The target is the HTH-type transcriptional regulator ImmR from Thomasclavelia ramosa.

Target sequence: MEIGERLKQLRIKRKLTQFEVEELTGINRSTLSLYELGIRVPPIDKLMQLALLYKVSIDYLCGIEKSYSEDVEKVKQGEKAQ

Starting minibinder: NNKSKKELKKIIEERFDEYLEYFKEFVESKEEWKEFKKEMKKKGKSGKLAKKIVKVIKSKDVDEKAVEDRIGDAILLAFYEGYEEMKKKRNQ

In silico complex, binder last:
């Protein structure tokens, strides 16, 4: 799932408008729309603000939460395929 | 409560220039911007673009404060599609 679509789903689940997110974060409503549509990739500082607002990790937001674990780091160094 | 098609078209027209200026950041060059701006204003005046945007907005009920989000999303998406189409037509 793309980062933009996940951002939109998280916002909608919290019943927030893009305007309300702007009030809470300072991220311009039009900029947020570009992120959610997948037209622009959010820079790390905006991702951090949104992760804090939605109370999720950046890993979860990017869809890599499982792969960020210690086990994934060890598997990556010693990958054996399968 | 529910906004009419005419009311939505008016709001779209009022917000159009604001969102177009914001989309400028996405456009790669000054020459592309001039052409793109002219093209999008022409499509906006034809009514075809606004009709599409109204359809998207009315496809799902939302409360009044969420309507601005839907309008902005639909306008920016339409601009993105128009920009990509323009780039393909220029062929360099």
């Amino acid at each position: 799932m793309e980062i933009g679509e996940r951002l939109k789903q998280l916002r909608i689940k919290r019943k927030l408008t893009q305007f309300e997110v702007e009030e809470l974060t300072g991220i311009n409503r039009s900029t947020l729309s570009l992120y959610e549509l997948g037209i622009r990739v959010p820079p790390i500082d905006k991702l951090m603000q949104l992760a804090l607002l939605y109370k999720v990790s950046i890993d979860y937001l990017c869809g890599i939460e499982k792969s960020y674990s210690e086990d994934v780091e060890k598997v990556k160094q010693g990958e054996k395929a399968q | 409560n529910n906004k009419s098609k005419k009311e939505l078209k008016k709001i779209i027209e009022e917000r159009f220039d604001e969102y177009l200026e914001y989309f400028k950041e996405f456009v790669e060059s000054k020459e592309e911007w001039k052409e793109f701006k002219k093209e999008m204003k022409k499509k906006g005046k034809s009514g075809k673009l606004a009709k599409k945007i109204v359809k998207v907005i009315k496809s799902k009920d939302v409360d009044e404060k969420a309507v601005e989000d839907r309008i902005g999303d639909a306008i920016l998406l339409a601009f993105y599609e128009g920009y990509e189409e323009m780039k393909k037509k220029r062929n360099q």

Every structure and change in binding described here is computed, not measured.

## Variant 1: D69E and D73E

D69E and D73E lengthen two acidic side chains in the binder's fourth helix. When binding is assessed, the variant is predicted to bind less strongly than the starting design, which remains the reference. Neither is placed on the target with confidence, so contacts cannot explain the loss.

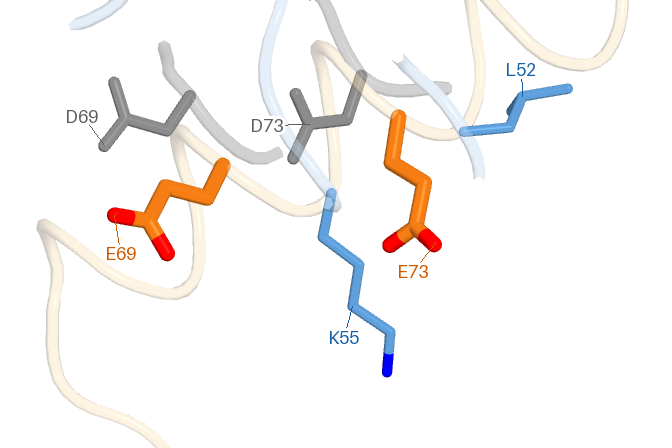
D69E and D73E near target Leu52 and Lys55, with the old binder laid onto the new pose, old side chains in gray, new ones in orange and target residues in blue. Throughout, dashed lines are the polar contacts of just the one model drawn; a bond that most other predictions lack is treated as absent in the text.

## Variant 2: Y19F and E68D

Under Y19F and E68D, predicted affinity holds about steady. One mutation removes a hydroxyl in the first helix, and the other shortens an acid in the fourth. The binding mode stays uncertain, and neither is kept.

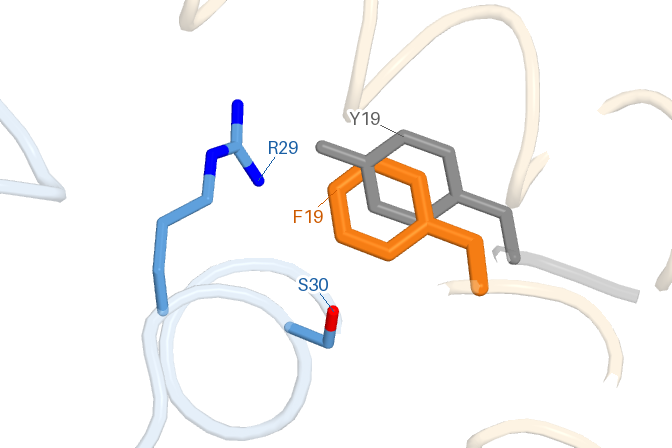
Y19F with target Arg29 and Ser30.

## Variant 3: L76Y and L77M

L76Y and L77M together impair predicted binding. Neighboring leucines in the fourth helix give way to a bulky ring and a flexible thioether, but without a reliable pose the cause is unclear. Both leucines stay in the reference.

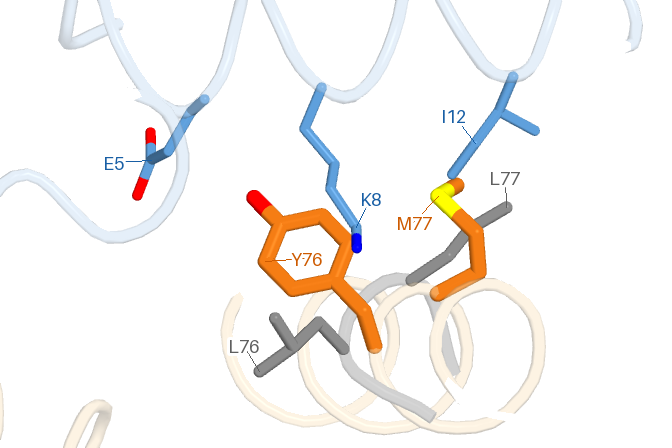
L76Y and L77M near target Glu5, Lys8 and Ile12, with the old binder laid onto the new pose.

## Variant 4: Y22D

One would expect the Y22D variant to bind far more tightly than the reference. With Tyr22 in its first helix, the binder has no dependable placement. With Asp22 it settles into a defined pose, in which the new residue rests against target Ser30 and hydrogen-bonds to it. A short carboxylate plausibly suits this small polar partner, whereas a tyrosine ring may hold the helix away. This variant becomes the reference.

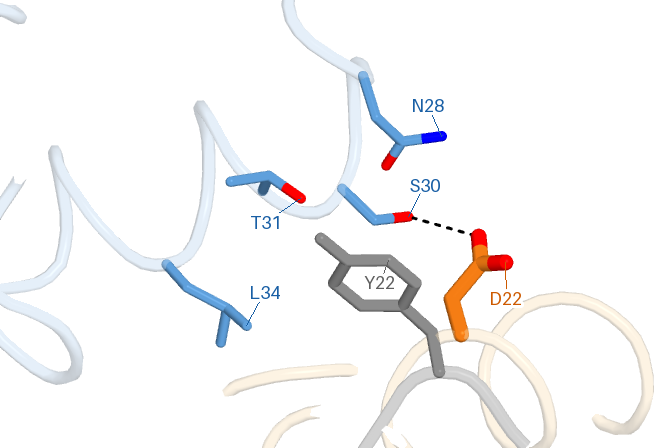
Y22D with target Asn28, Ser30, Thr31 and Leu34.

## Variant 5: D69N and D73R

For D69N with D73R, the computed effect on binding is very unfavorable. In the reference, binder Asp69 forms salt bridges with target Arg11 and Arg29, lies against Thr17 and Gln18, and hydrogen-bonds to the Gln18 backbone. One helical turn along, binder Asp73 hydrogen-bonds to target Gln18 and Ser33.

The variant loses that defined pose and is dropped. Neutralizing one acid and reversing the other's charge probably works against the target's arginines, though the two effects cannot be separated.

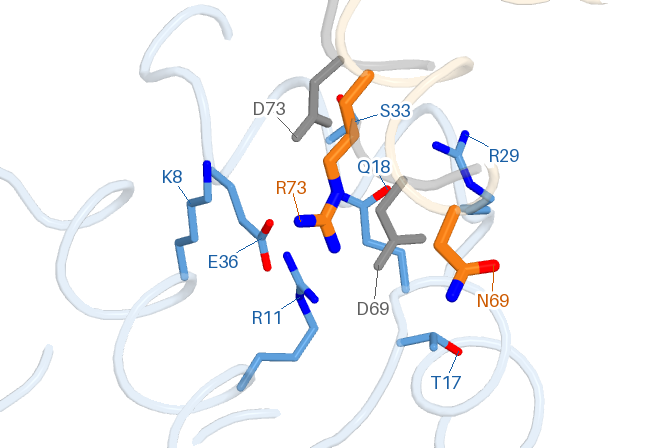
D69N and D73R laid onto the earlier pose, near target Arg11, Gln18, Arg29 and Ser33.

## Variant 6: Y19Q and L76H

Assessed against the reference, the variant with Y19Q and L76H is predicted to bind less strongly. Binder Tyr19 hydrogen-bonds to target Arg29, whereas Gln19 only grazes target Ser30. Binder His76 keeps the leucine's contact with target Ser30, hydrogen-bonds to Ser30 and Ser33, and reaches Leu34.

Elsewhere, binder Glu25 gains a salt bridge to target Arg40, but binder Phe26 loses a backbone hydrogen bond to it, and binder Arg15 approaches the like charge of target Arg29. The costs appear to outweigh the gains, and neither mutation is kept.

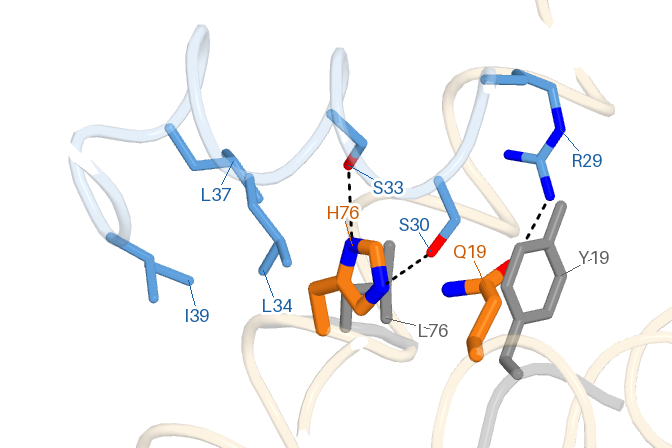
L76H and Y19Q with target Arg29, Ser30, Ser33 and Leu34.

## Variant 7: D73E and Y80L

Under D73E and Y80L, predicted affinity falls sharply. In the reference's fourth helix, Asp73 hydrogen-bonds to target Gln18 and Ser33, and Tyr80 leans on target Ile39. The variant cannot be placed reliably and is set aside. Charge is unchanged, so the longer acid, the missing ring or both may be responsible.

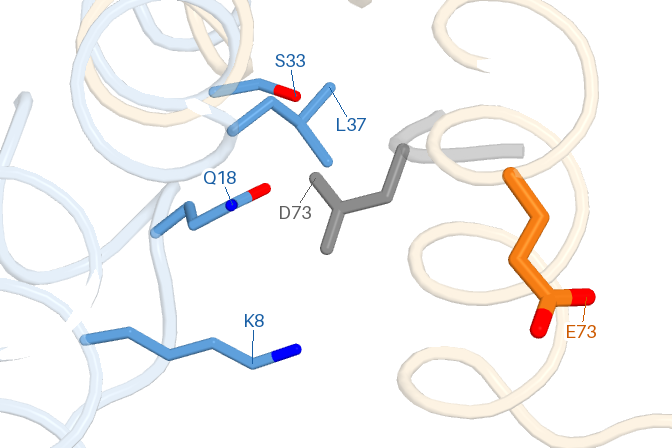
D73E laid onto the earlier pose, near target Lys8, Gln18, Ser33 and Leu37.

## Variant 8: D69S

D69S is worth a look because, on its own, it greatly impairs predicted binding. Binder Ser69 still touches target Gln18, but the salt bridges to Arg11 and Arg29 and the hydrogen bond to the Gln18 backbone are gone. Binder Arg15 also comes close to target Arg29. A small hydroxyl seems unable to stand in for a carboxylate among these positive charges, and Asp69 stays.

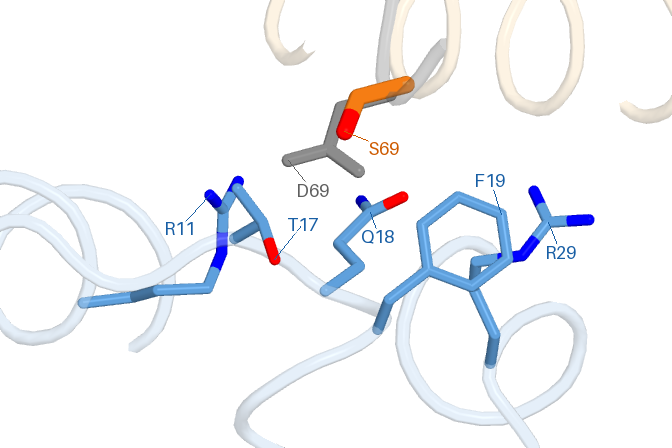
D69S with target Arg11, Thr17, Gln18 and Arg29.

## Variant 9: A66Y and Y80H

With A66Y and Y80H, one would expect tighter binding than the reference offers. Binder Ala66, in the loop before the fourth helix, makes no lasting contact, while the larger Tyr66 reaches target Thr17. Binder His80 sits against target Ile39, as the tyrosine does. The added loop packing is a plausible source of the gain, but neither mutation is tested alone. Both pass into the new reference.

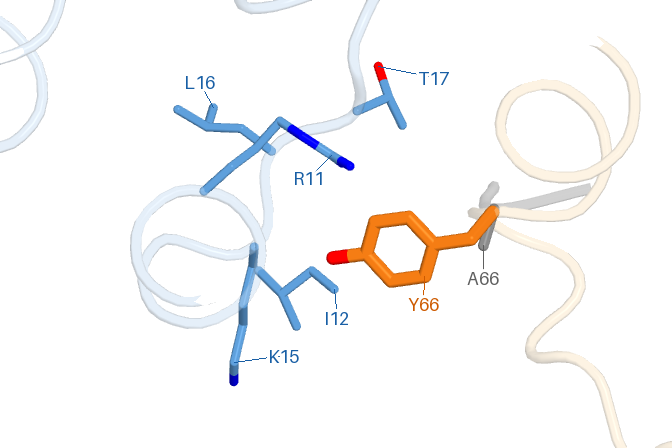
A66Y with target Arg11, Lys15, Leu16 and Thr17.

## Variant 10: D22P and D69Y

The modelled effect of D22P with D69Y is strongly unfavorable for binding. In this reference, binder Asp22 hydrogen-bonds to target Ser30, and binder Asp69 pairs with target Arg11. The variant removes both carboxylates and has no trustworthy pose. Proline may also distort the first helix, and tyrosine may crowd the site at position 69. The reference stands.

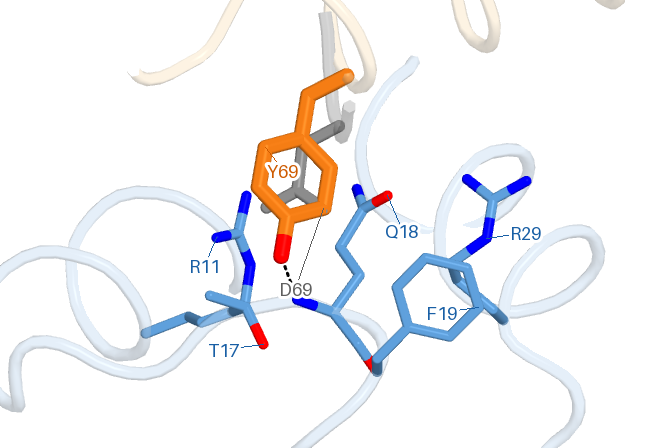
D69Y with target Arg11, Thr17, Gln18 and Arg29.

## Variant 11: E68V, D69P and D73P

When E68V, D69P and D73P are assessed together, predicted binding is far weaker. Binder Glu68 only brushes target Arg29, but binder Asp69 and Asp73 supply the polar network with target Arg11, Gln18 and Ser33. Prolines cannot reproduce those bonds and, lacking a backbone NH, probably disrupt the fourth helix. No clear pose emerges, and the variant is discarded.

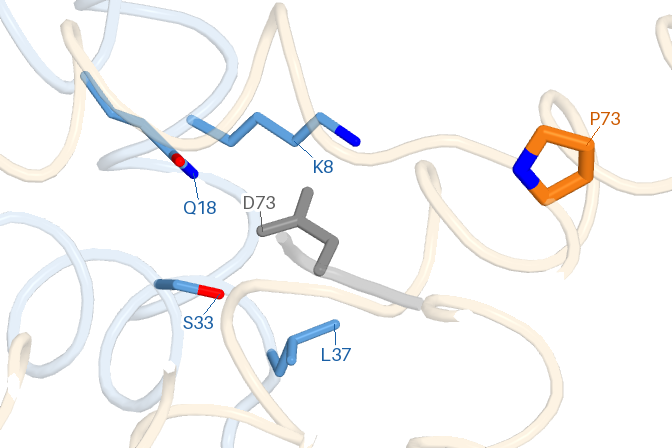
D73P laid onto the earlier pose, near target Lys8, Gln18, Ser33 and Leu37.

## Variant 12: F26L, D69P and D73L

Under F26L, D69P and D73L, computed affinity drops steeply. Binder Phe26, in the first helix, lies against target Leu34 and Arg40 in the reference. The variant shrinks it and strips the polar groups from positions 69 and 73, leaving the placement uncertain. Losing Asp69 might be enough to explain this, so little is learned about Leu26. Nothing is carried forward.

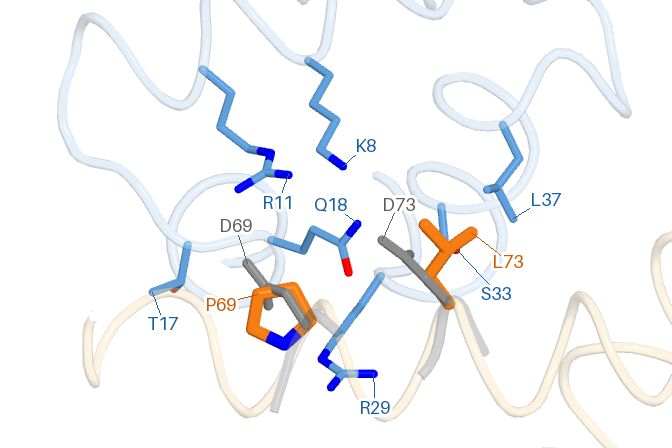
D73L and D69P laid onto the earlier pose, near target Arg11, Thr17, Gln18 and Ser33.

## Variant 13: Y66A and D69E

Y66A with D69E deserves a look because it severely impairs predicted binding. Binder Ala66 gives up the tyrosine's contact with target Thr17, and binder Lys65 loses its hydrogen bond to the backbone of target Lys15. Binder Glu69 retains the aspartate's contacts, including the salt bridge to target Arg11. This points toward the loop, although fitting a longer acid may carry a cost that contacts do not show. The reference is unchanged.

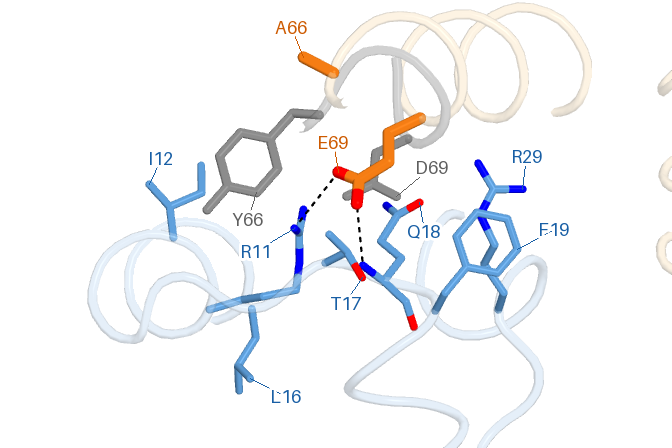
D69E and Y66A with target Arg11, Thr17, Gln18 and Arg29.

## Variant 14: D69T

One would expect the D69T variant to bind more weakly than the reference. Like serine, binder Thr69 touches target Gln18 but forms neither the salt bridge to Arg11 nor the hydrogen bond to the Gln18 backbone. This again suggests that the site favors a carboxylate, and Asp69 is retained.

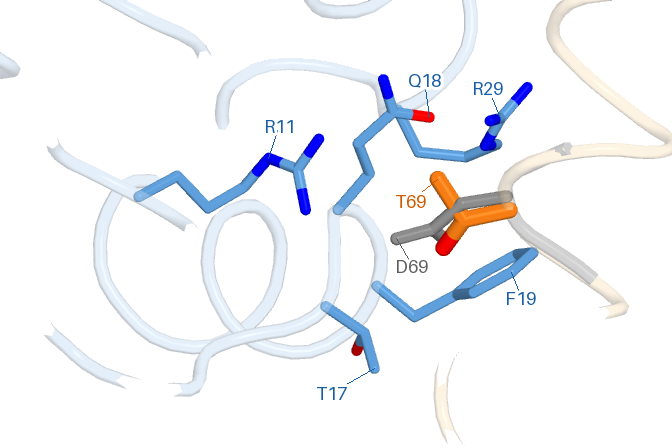
D69T with target Arg11, Thr17, Gln18 and Arg29.

## Variant 15: Y66F and D73P

For Y66F with D73P, the predicted effect on binding is highly unfavorable. Binder Phe66 keeps a ring that could in principle meet target Thr17. Binder Pro73, however, cannot make the aspartate's hydrogen bonds to target Gln18 and Ser33, and may kink the helix. Proline is the likelier cause, but the pose is too uncertain to confirm it. Both mutations are dropped.

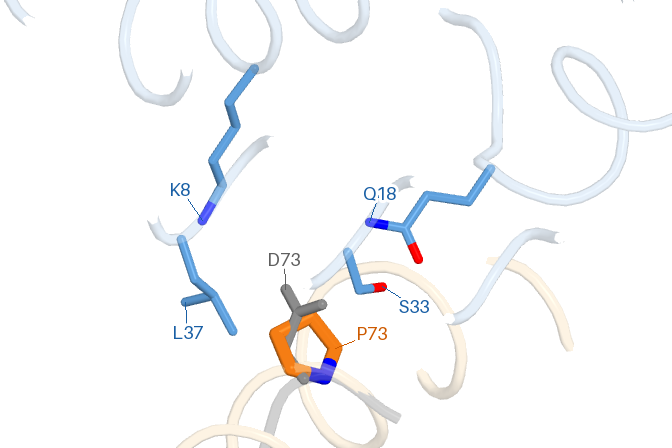
D73P with target Lys8, Gln18, Ser33 and Leu37.

## Variant 16: F26E, L76M and H80K

On assessment, the variant with F26E, L76M and H80K is predicted to bind more strongly than the reference. Where binder Phe26 rests on target Leu34 and Arg40, Glu26 lies against target Ile39 and Arg40 and forms a salt bridge with the arginine. Binder Met76 keeps the leucine's contact with target Ser30 and extends to Leu34. Binder Lys80 preserves the contact with target Ile39.

Nearby, binder Asp22 gains hydrogen bonds to target Thr31, and binder Tyr19 settles against target Ser30. Better charge pairing and closer packing may both contribute, and no single mutation can take the credit. All three enter the new reference.

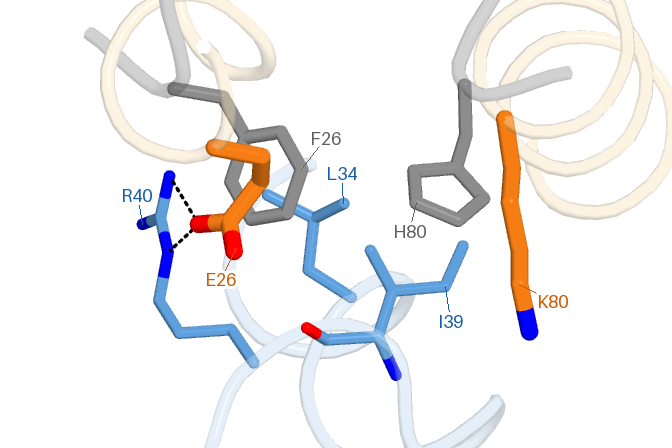
F26E and H80K with target Leu34, Ile39 and Arg40.

## Variant 17: E25W

Under E25W, modelled affinity is essentially unchanged. Binder Glu25, in the first helix, lies against target Arg40 and forms a salt bridge with it, whereas Trp25 makes only glancing contact. The bridge may be dispensable because binder Glu26 pairs with the same arginine. The reference keeps Glu25.

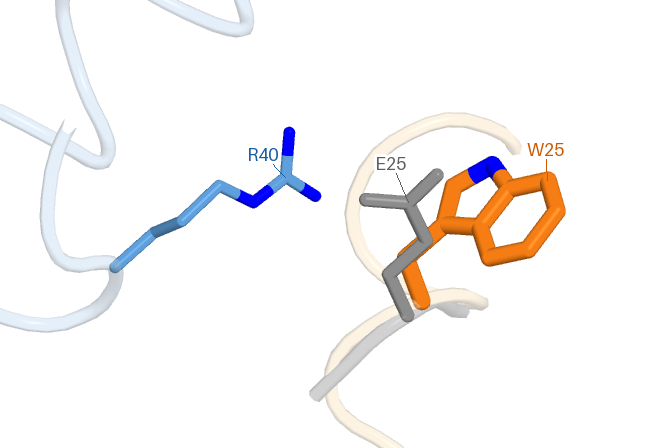
E25W with target Arg40.

## Variant 18: E26K and D73I

E26K and D73I together greatly impair predicted binding. The first puts a positive charge where binder Glu26 pairs with target Arg40. The second removes the group that hydrogen-bonds to target Gln18 and Ser33. Repulsion and lost polar bonds are both plausible causes, but the variant has no reliable pose to inspect. It is not kept.

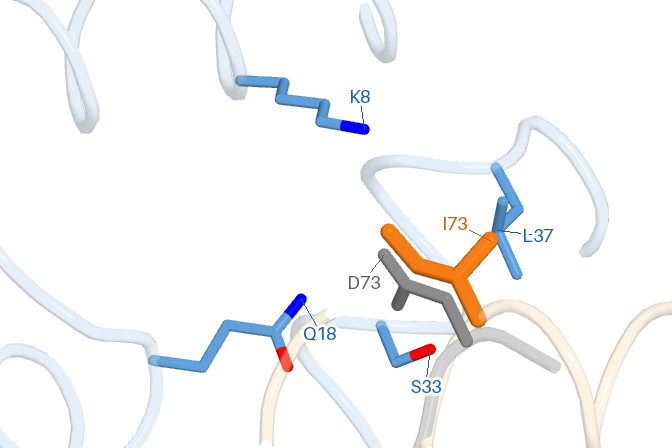
D73I laid onto the earlier pose, near target Lys8, Gln18, Ser33 and Leu37.

## Variant 19: E25Y

One would expect the E25Y variant to bind about as tightly as the reference. Binder Tyr25 gives up the salt bridge and only skims target Arg40, while binder Asp22 picks up a contact with target Leu34. As with tryptophan, the position appears tolerant, and the mutation is not adopted.

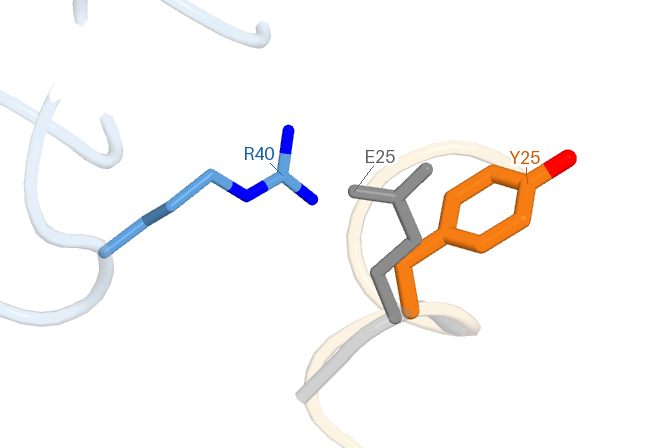
E25Y with target Arg40.

## What the predictions favor

Variant 16 ranks highest, with predicted binding far better than that of the starting design and a confidently modelled interface. It carries Y22D, F26E, A66Y, L76M and Y80K relative to the start.

Final sequence: NNKSKKELKKIIEERFDEYLEDFKEEVESKEEWKEFKKEMKKKGKSGKLAKKIVKVIKSKDVDEKYVEDRIGDAIMLAFKEGYEEMKKKRNQ

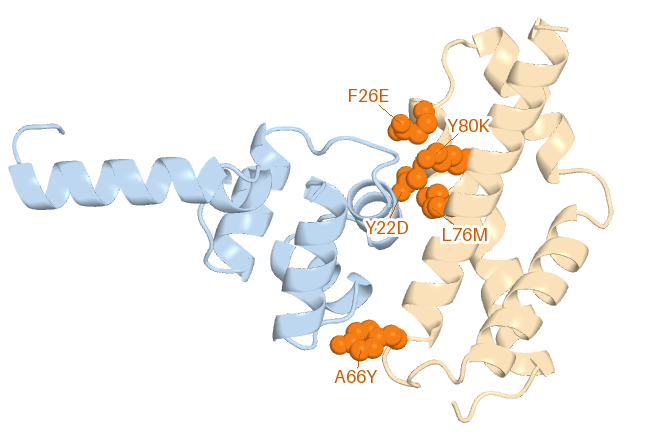
The final complex, with the target in pale blue, the binder in pale orange and side chains that differ from the start as orange spheres.

The predictions favor a binder that presents acids to ImmR from two helices. The clearest evidence is for binder Asp22, which hydrogen-bonds to target Ser30 and Thr31, and binder Asp69, which engages target Arg11 and the Gln18 backbone. Binder Asp73, facing target Gln18 and Ser33, also looks important: every variant that replaces it ranks lower, though it is never changed alone.

Around these, the favored design pairs an acid at binder position 26 with target Arg40 and sets an aromatic ring at 66 against target Thr17. Nonpolar side chains at 76 and 77 cover target Leu34 and Leu37, while tyrosine, histidine or lysine at 80 can reach target Ile39. These preferences come from combined mutations and are less certain. With Glu26 present, binder position 25 accepts large aromatics without predicted gain or loss.

The predictions argue against tyrosine at binder position 22 and small neutral side chains at 69. Combined mutations also caution against lengthening Asp69 or Asp73, placing positive charges at 26 or 73, and putting proline in either contact helix.